Edits to a minibinder against 5-formyltetrahydrofolate cyclo-ligase

The target was 5-formyltetrahydrofolate cyclo-ligase from Clostridia, an enzyme of folate metabolism.

Target sequence, possibly one domain of the protein: MDKNEVRQLIMNRRHELSDEDIEMQSELIIDRLKKSDIYKTSENVFLYMSYNREVDTYMLLSQCFMDGKKVYAPKVLSKTQMEFYCLSDENDLVSGYMGIMEPSDICDKAKIRDGLFIMPGLAFDYDFHRIGYGGGFYDRYLSEDNTFIKAALAFDFQLLESIPYEEHDLKPDYIITQTQFIRREN

The site was mostly helical. Target Tyr58, Met59, Leu61, Phe65 and Met66 formed a largely hydrophobic patch around Ser62, bordered by Asp56, Asp89 and Glu90. Another target helix contributed an acidic stretch of Asp19, Glu20, Glu23 and Glu27, with Met24 among them.

Starting binder sequence: GIIEMLRLRLAFFREMLAETRAQKEAARQAGDTKEEARFARKEKGVVLGIKHTERLLAKFEAQ

Co-folded model of the target and the binder:
């Protein structure tokens, strides 16, 4: 299968998951992450605001505030540019394009590229290849010098035996599903 | 099921909110500005948890 065929396969499987399953499996994924050393030792957390049947990251946002983490969320600024901004509370999130929540104009741009970075994606494999949504925003953002620990949150059906990849594709350091916590070696 | 789990989560967060607000006020009265700020940030996380849980519960109860 090429990348587009994998995207279609995953989107079809995603539609088969009930809303209840999404929330229950998301809770298991977030619980597994918050108990991990990579979460406990990180002072900074960069996370996406979940939309349309993604792993529900709002409970992670709640936990980050409760634990005193510095939290950053993305805002798309142009067709090619995305930046992260510091959130102080829920009221810093506003509805953006297509109803996806993003940081308001009063939020400060991130001045650091260090900590736990929560990576979105459609498909992953056991060699830690990643297929994203096709926009390249995360690949471009993470191409700049950084010391992030990169963790992907995914449902089990998004983790495949093998997926197509390109040599320069971004890889997570960890993949966390409702049943697995996998660390990339080397 | 999911509705019962969400109702338990909501009750837990509401109890935590009351406790966190009391701790924040005690720190303020003691002049401990670092602890007051810590509990204020915890309070924001608890409020977010409440609001998100309420949105989910409303969604599933309407089904």

This 63-residue minibinder met the site with two helices. All structures and outcomes were computed, so the rankings reflect predictions about the interface and not measured affinities. Each design was made from, and compared with, the best one so far, called the reference.

1. Binder Arg55 to Ser and Leu56 to Glu were made together in the second helix. Arg55 had formed a salt bridge with target Glu90, and Leu56 had rested against target Glu23. The design ranked far worse, and the starting binder remained the reference. No reliable binding arrangement emerged. Removing a positive charge and adding a negative one probably suited this acidic surface poorly, though neither edit was tested alone.

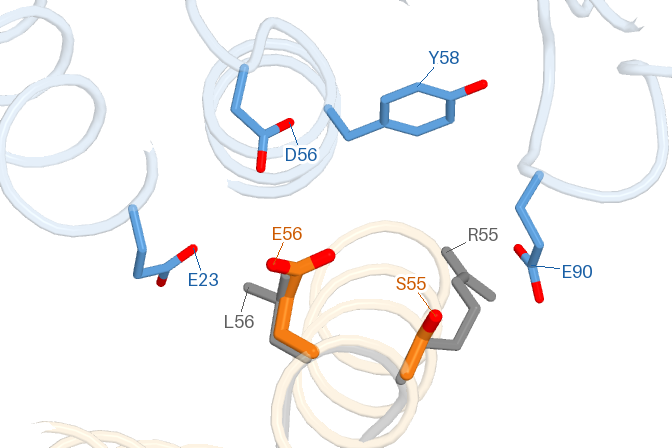
Binder Arg55 to Ser and Leu56 to Glu near target Glu23 and Glu90, with old side chains gray, new ones orange and target residues blue. Dashes in these pictures mark polar contacts in a single prediction; the text counts only contacts that most of the models share.

2. Binder Phe13 to Ile changed a first-helix residue that lay against target Met59 and Met66. The edit was predicted to be neutral and was not kept. Isoleucine only grazed Met59, which suggested that the ring's broader contact was dispensable.

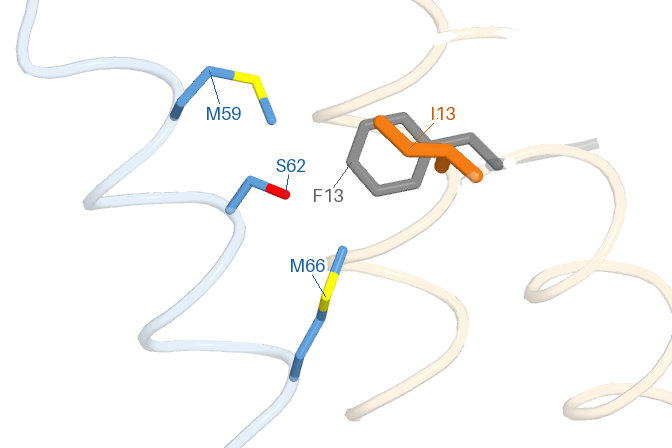
Binder Phe13 to Ile beside target Met59, Ser62 and Met66.

3. Binder Gly49 to Glu added a side chain where the second helix just brushed target Ser62. Predicted binding was much weaker, and the binder could not be placed with confidence. There was probably too little room between the helices for a long, charged side chain.

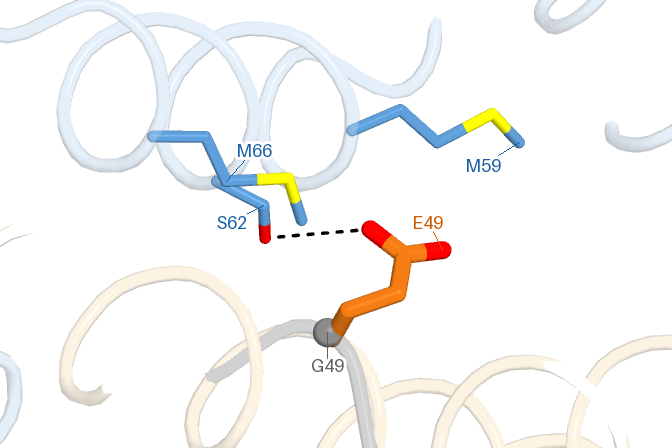
Binder Gly49 to Glu, shown with target Met59, Ser62 and Met66.

4. Binder Leu48 to His altered a second-helix residue nestled among target Leu61, Ser62, Phe65 and Glu90. Predicted affinity fell sharply. The modelled complex was too uncertain to assign contacts, but a polar ring was plausibly a poor substitute for leucine in this mostly hydrophobic hollow.

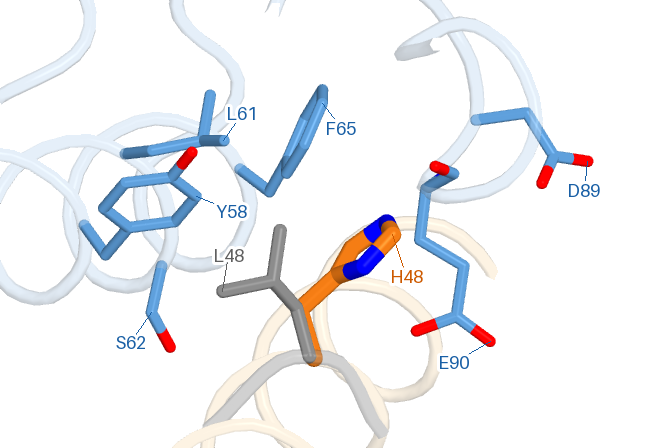
Binder Leu48 to His among target Leu61, Ser62, Phe65 and Glu90.

5. Binder Leu48 to Tyr put a larger ring in place of the same contacts with target Leu61, Ser62, Phe65 and Glu90. The modelled interaction became far weaker. Tyrosine retained only Glu90. Binder Arg41 also lost its contact with target Phe65 and its hydrogen bond to the target Lys69 backbone, while binder Lys44 lost its salt bridge to target Asp89. The ring apparently failed to fit and disturbed its neighbours.

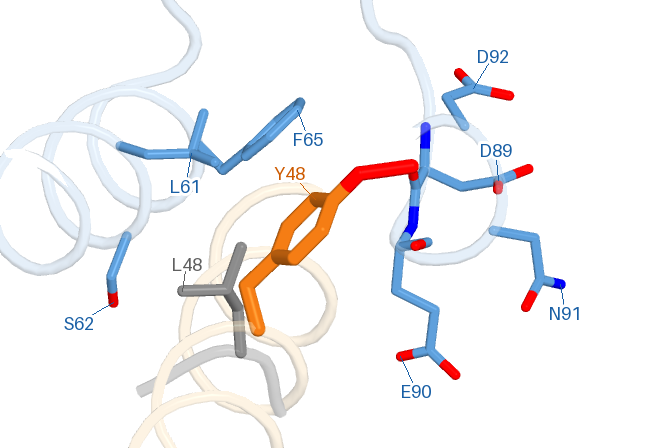
Binder Leu48 to Tyr with target Leu61, Phe65, Asp89 and Glu90.

6. Binder Lys42 to Tyr replaced a second-helix side chain that leaned on target Met66. The edit was predicted to be strongly deleterious. Tyrosine still reached Met66, but binder Phe13 no longer did, and the polar links from binder Arg41 and Lys44 to target Lys69 and Asp89 disappeared. A rigid ring may have shifted the binder where flexible lysine had been accommodated.

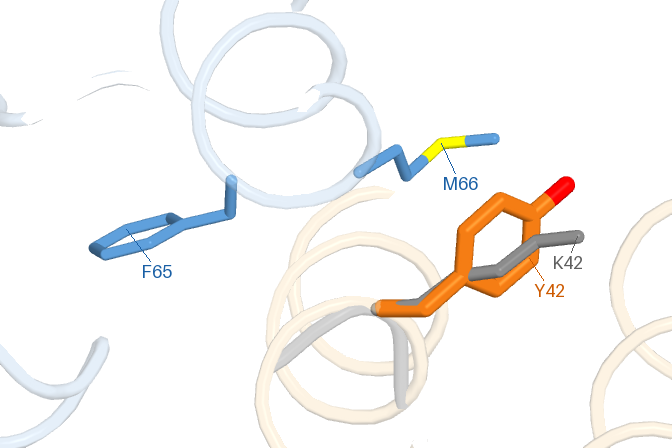
Binder Lys42 to Tyr next to target Phe65 and Met66.

7. Binder Arg9 to Ile was paired with Leu48 to Phe. From the first helix, Arg9 had formed salt bridges with target Glu23 and Glu27 and touched Met59, while Leu48 had filled the hollow beside target Phe65. The design ranked worse. Ile9 touched only Glu27, and Phe48 exchanged Phe65 for target Tyr58 while keeping leucine's other partners. Binder Ile2 gained contact with target Met24. The lost salt bridges were a likely cost, although the two edits could not be separated.

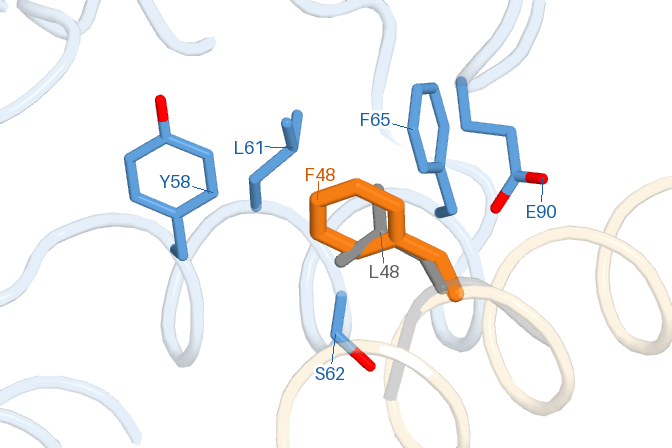
Binder Leu48 to Phe amid target Tyr58, Leu61, Ser62, Phe65 and Glu90.

8. Binder Lys42 to Trp again replaced the lysine lying against target Met66. Predicted binding weakened greatly, and no dependable placement was found. Together with design 6, this suggested that the position tolerated bulky aromatics poorly, even beside a methionine.

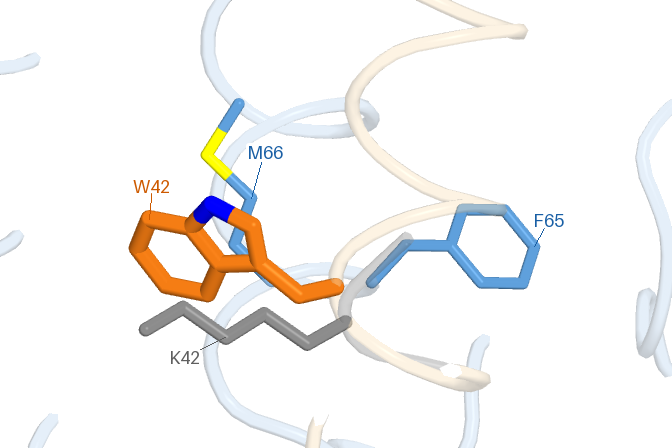
Binder Lys42 to Trp alongside target Phe65 and Met66.

9. Binder Gly45 to Gln came with Leu48 to Ile. The Gly45 backbone, in the second helix, had hydrogen-bonded to target Ser62, and Leu48 had touched that serine along with target Leu61, Phe65 and Glu90. This design ranked far below the reference. Its binding geometry was uncertain. Glutamine may have crowded the close approach to Ser62, but the pair did not isolate that effect.

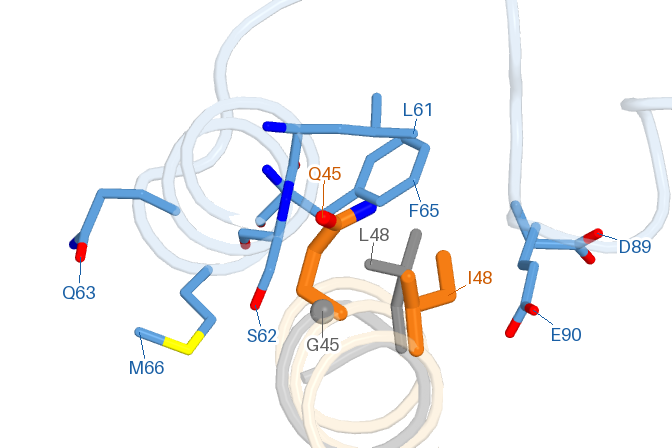
Binder Gly45 to Gln and Leu48 to Ile, overlaid on the reference pose, with target Leu61, Ser62, Phe65 and Met66.

10. Binder Gly45 to Asn changed only the glycine bonded to target Ser62. Predicted affinity dropped steeply, and the complex could not be modelled reliably. The backbone hydrogen bond probably required the helices to sit too close for an added side chain.

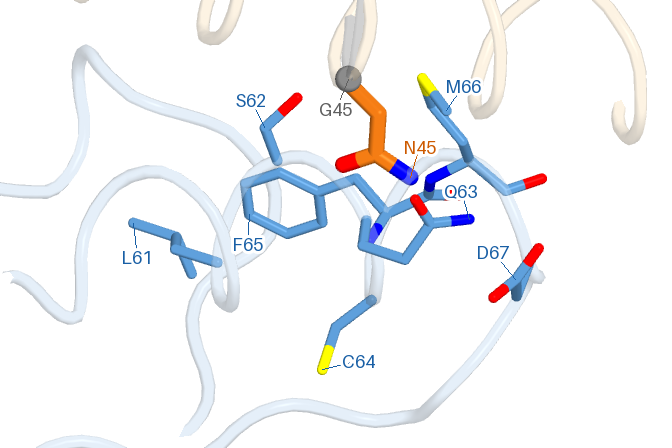
Binder Gly45 to Asn, overlaid on the reference pose, near target Ser62, Phe65 and Met66.

11. Binder His52 to Tyr changed a second-helix ring that hydrogen-bonded to target Asp56 and lay against Tyr58 and Met59. The design ranked better and became the reference. Tyrosine preserved those interactions and also packed against Asp56, although binder Arg41 lost contact with target Phe65. The larger ring may have covered the surface more fully in this background while still donating a hydrogen bond.

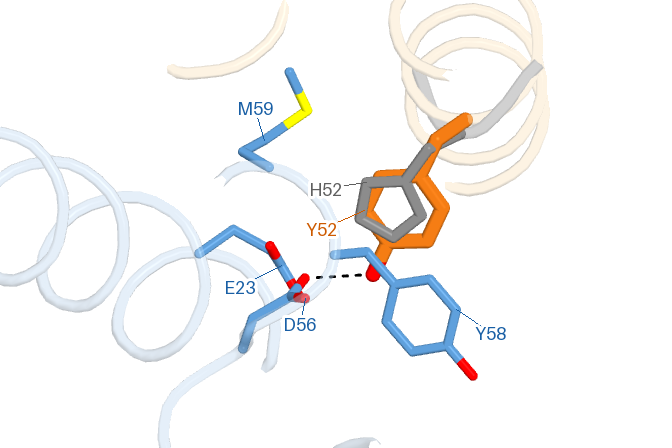
Binder His52 to Tyr with target Asp56, Tyr58 and Met59.

12. Binder Lys42 to Tyr was combined with Lys59 to Arg. Lys42 had touched target Met66, and Lys59, late in the second helix, had made a salt bridge with target Asp19. The modelled interaction was much weaker, and both edits were dropped. Tyr42 still met Met66, but binder Phe13 and Met16 lost it, and Arg59 found no consistent partner. Design 6 suggested that tyrosine could explain the decline, leaving arginine's share unclear.

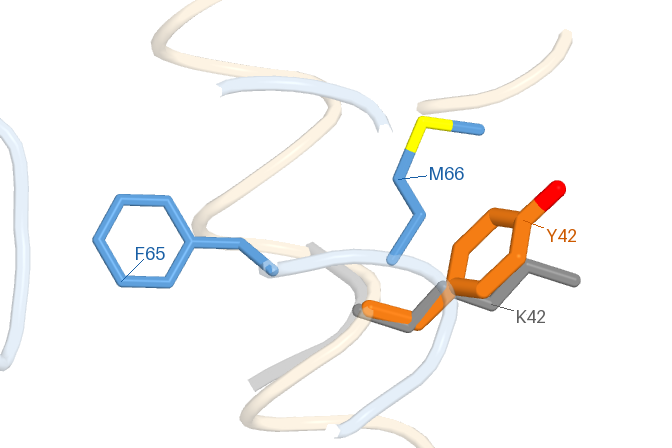
Binder Lys42 to Tyr, shown beside target Phe65 and Met66.

13. Binder Lys44 to Ile and Leu48 to Ile were made one helical turn apart. Lys44 had formed a salt bridge with target Asp89, and Leu48 had sat among target Leu61, Ser62, Phe65 and Glu90. Predicted affinity rose, and both edits joined Tyr52 in the reference. Ile44 gave up the salt bridge but touched Asp89 and Phe65, while Ile48 kept all of leucine's partners. Extra hydrophobic cover for Phe65 was a plausible reason, though neither edit could be credited alone.

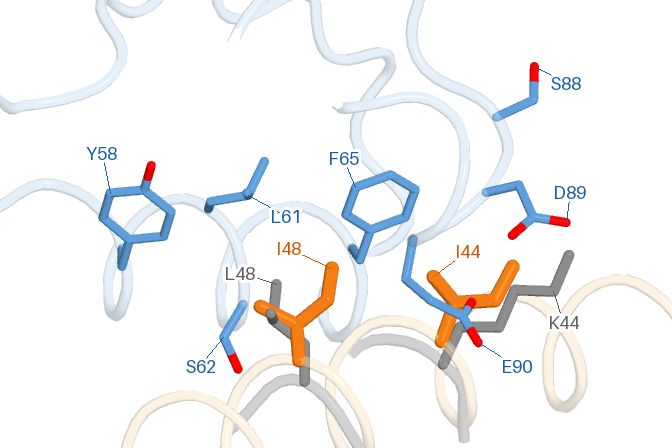
Binder Lys44 to Ile and Leu48 to Ile with target Leu61, Phe65, Asp89 and Glu90.

14. Binder Gly49 to Tyr replaced a glycine that now lightly touched target Met59 and Ser62. The edit was predicted to be highly deleterious and was discarded. Tyrosine contacted target Tyr58, Met59 and Ser62, but binder Arg9 and Phe13 both lost Met59. As in design 3, space was the likely limit, with the ring gaining its contacts at the expense of the first helix.

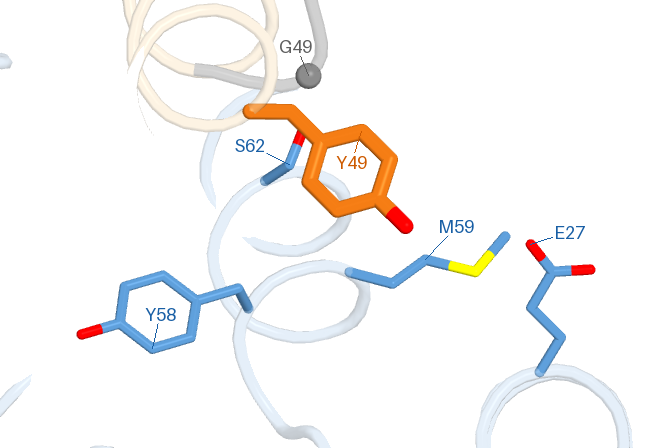
Binder Gly49 to Tyr near target Tyr58, Met59 and Ser62.

15. Binder Gly45 to Ser accompanied Lys59 to Arg. The old residues had supplied the backbone hydrogen bond to target Ser62 and the salt bridge to target Asp19, respectively. Predicted binding was far weaker, so the reference stood. No trustworthy complex resulted. Even serine may have been too large at position 45, but the arginine could also have contributed.

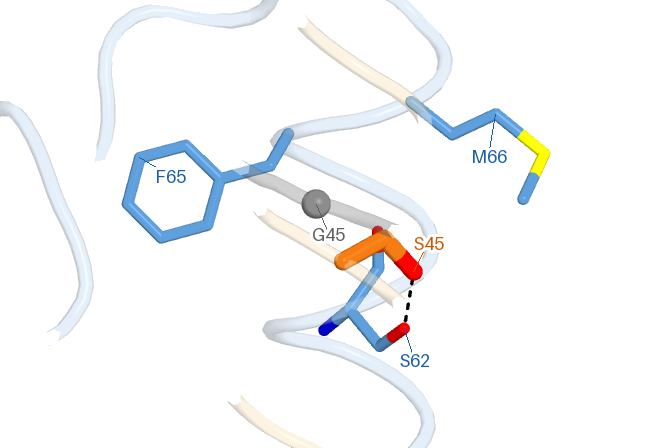
Binder Gly45 to Ser beside target Ser62, Phe65 and Met66.

16. Binder Met5 to His changed a first-helix residue resting on target Glu27. The modelled interaction grew stronger, making this design the reference. Histidine kept that contact, added a hydrogen bond to Glu27 and reached target Met24. Binder Ile2 also gained contacts with target Glu23 and Met24. A ring able to donate a hydrogen bond probably suited this acidic stretch better than methionine did.

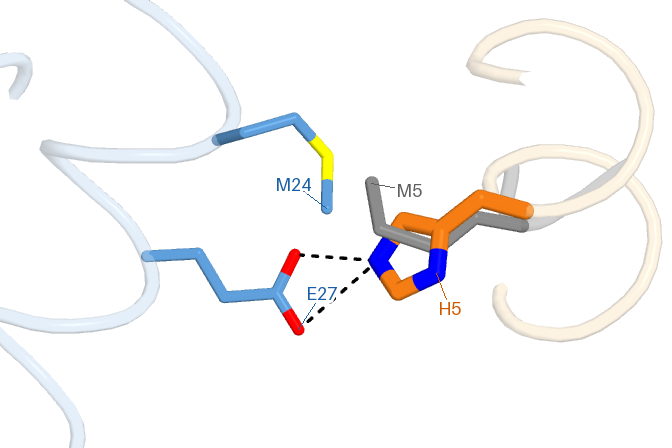
Binder Met5 to His with target Met24 and Glu27.

17. Binder Tyr52 to His restored the original residue where tyrosine touched target Asp56, Tyr58 and Met59. Predicted affinity was essentially unchanged, and the reference kept tyrosine. Histidine lost the packing against Asp56 but retained the hydrogen bond and the other contacts. The advantage seen in design 11 may therefore have depended on the surrounding sequence; the contacts did not explain the difference.

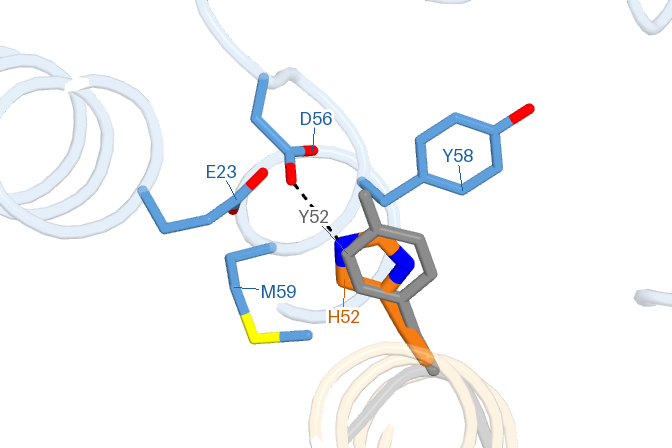
Binder Tyr52 to His next to target Asp56, Tyr58 and Met59.

Design 16 was the best overall, carrying Met5 to His, Lys44 to Ile, Leu48 to Ile and His52 to Tyr. It ranked far better than the starting binder, and its interface was predicted with confidence.

Final binder sequence: GIIEHLRLRLAFFREMLAETRAQKEAARQAGDTKEEARFARKEIGVVIGIKYTERLLAKFEAQ

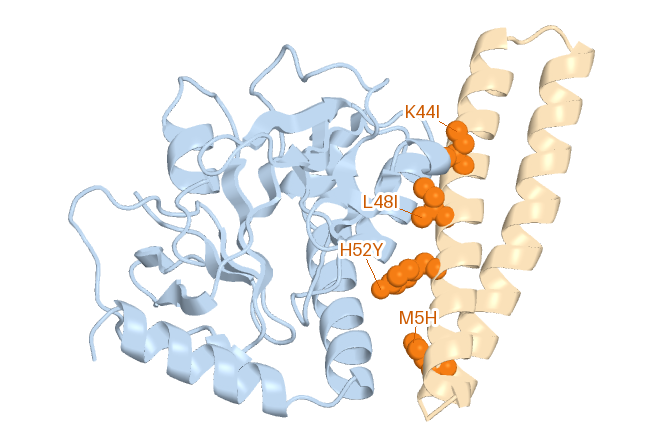
The whole final complex, with the target pale blue, the binder pale orange and side chains that differ from the start as orange spheres.

Against this target, the predictions favored a helix lying close to target Ser62, with glycine at binder positions 45 and 49. They favored leucine or isoleucine at binder position 48, and the best design paired Ile48 with Ile44 around target Phe65. Binder position 52 suited a ring that could hydrogen-bond to target Asp56, with tyrosine and histidine about equal in the final background. Along the target's acidic helix, the favored binder had a hydrogen-bonding His5 and retained the salt bridges of Arg9 and Lys59, although those two were never edited alone.

The predictions disfavored the side chains tried at either glycine, rings at binder position 48 and bulky aromatics in place of binder Lys42. Adding negative charge opposite the acidic stretch also appeared unfavorable, on the evidence of one paired edit.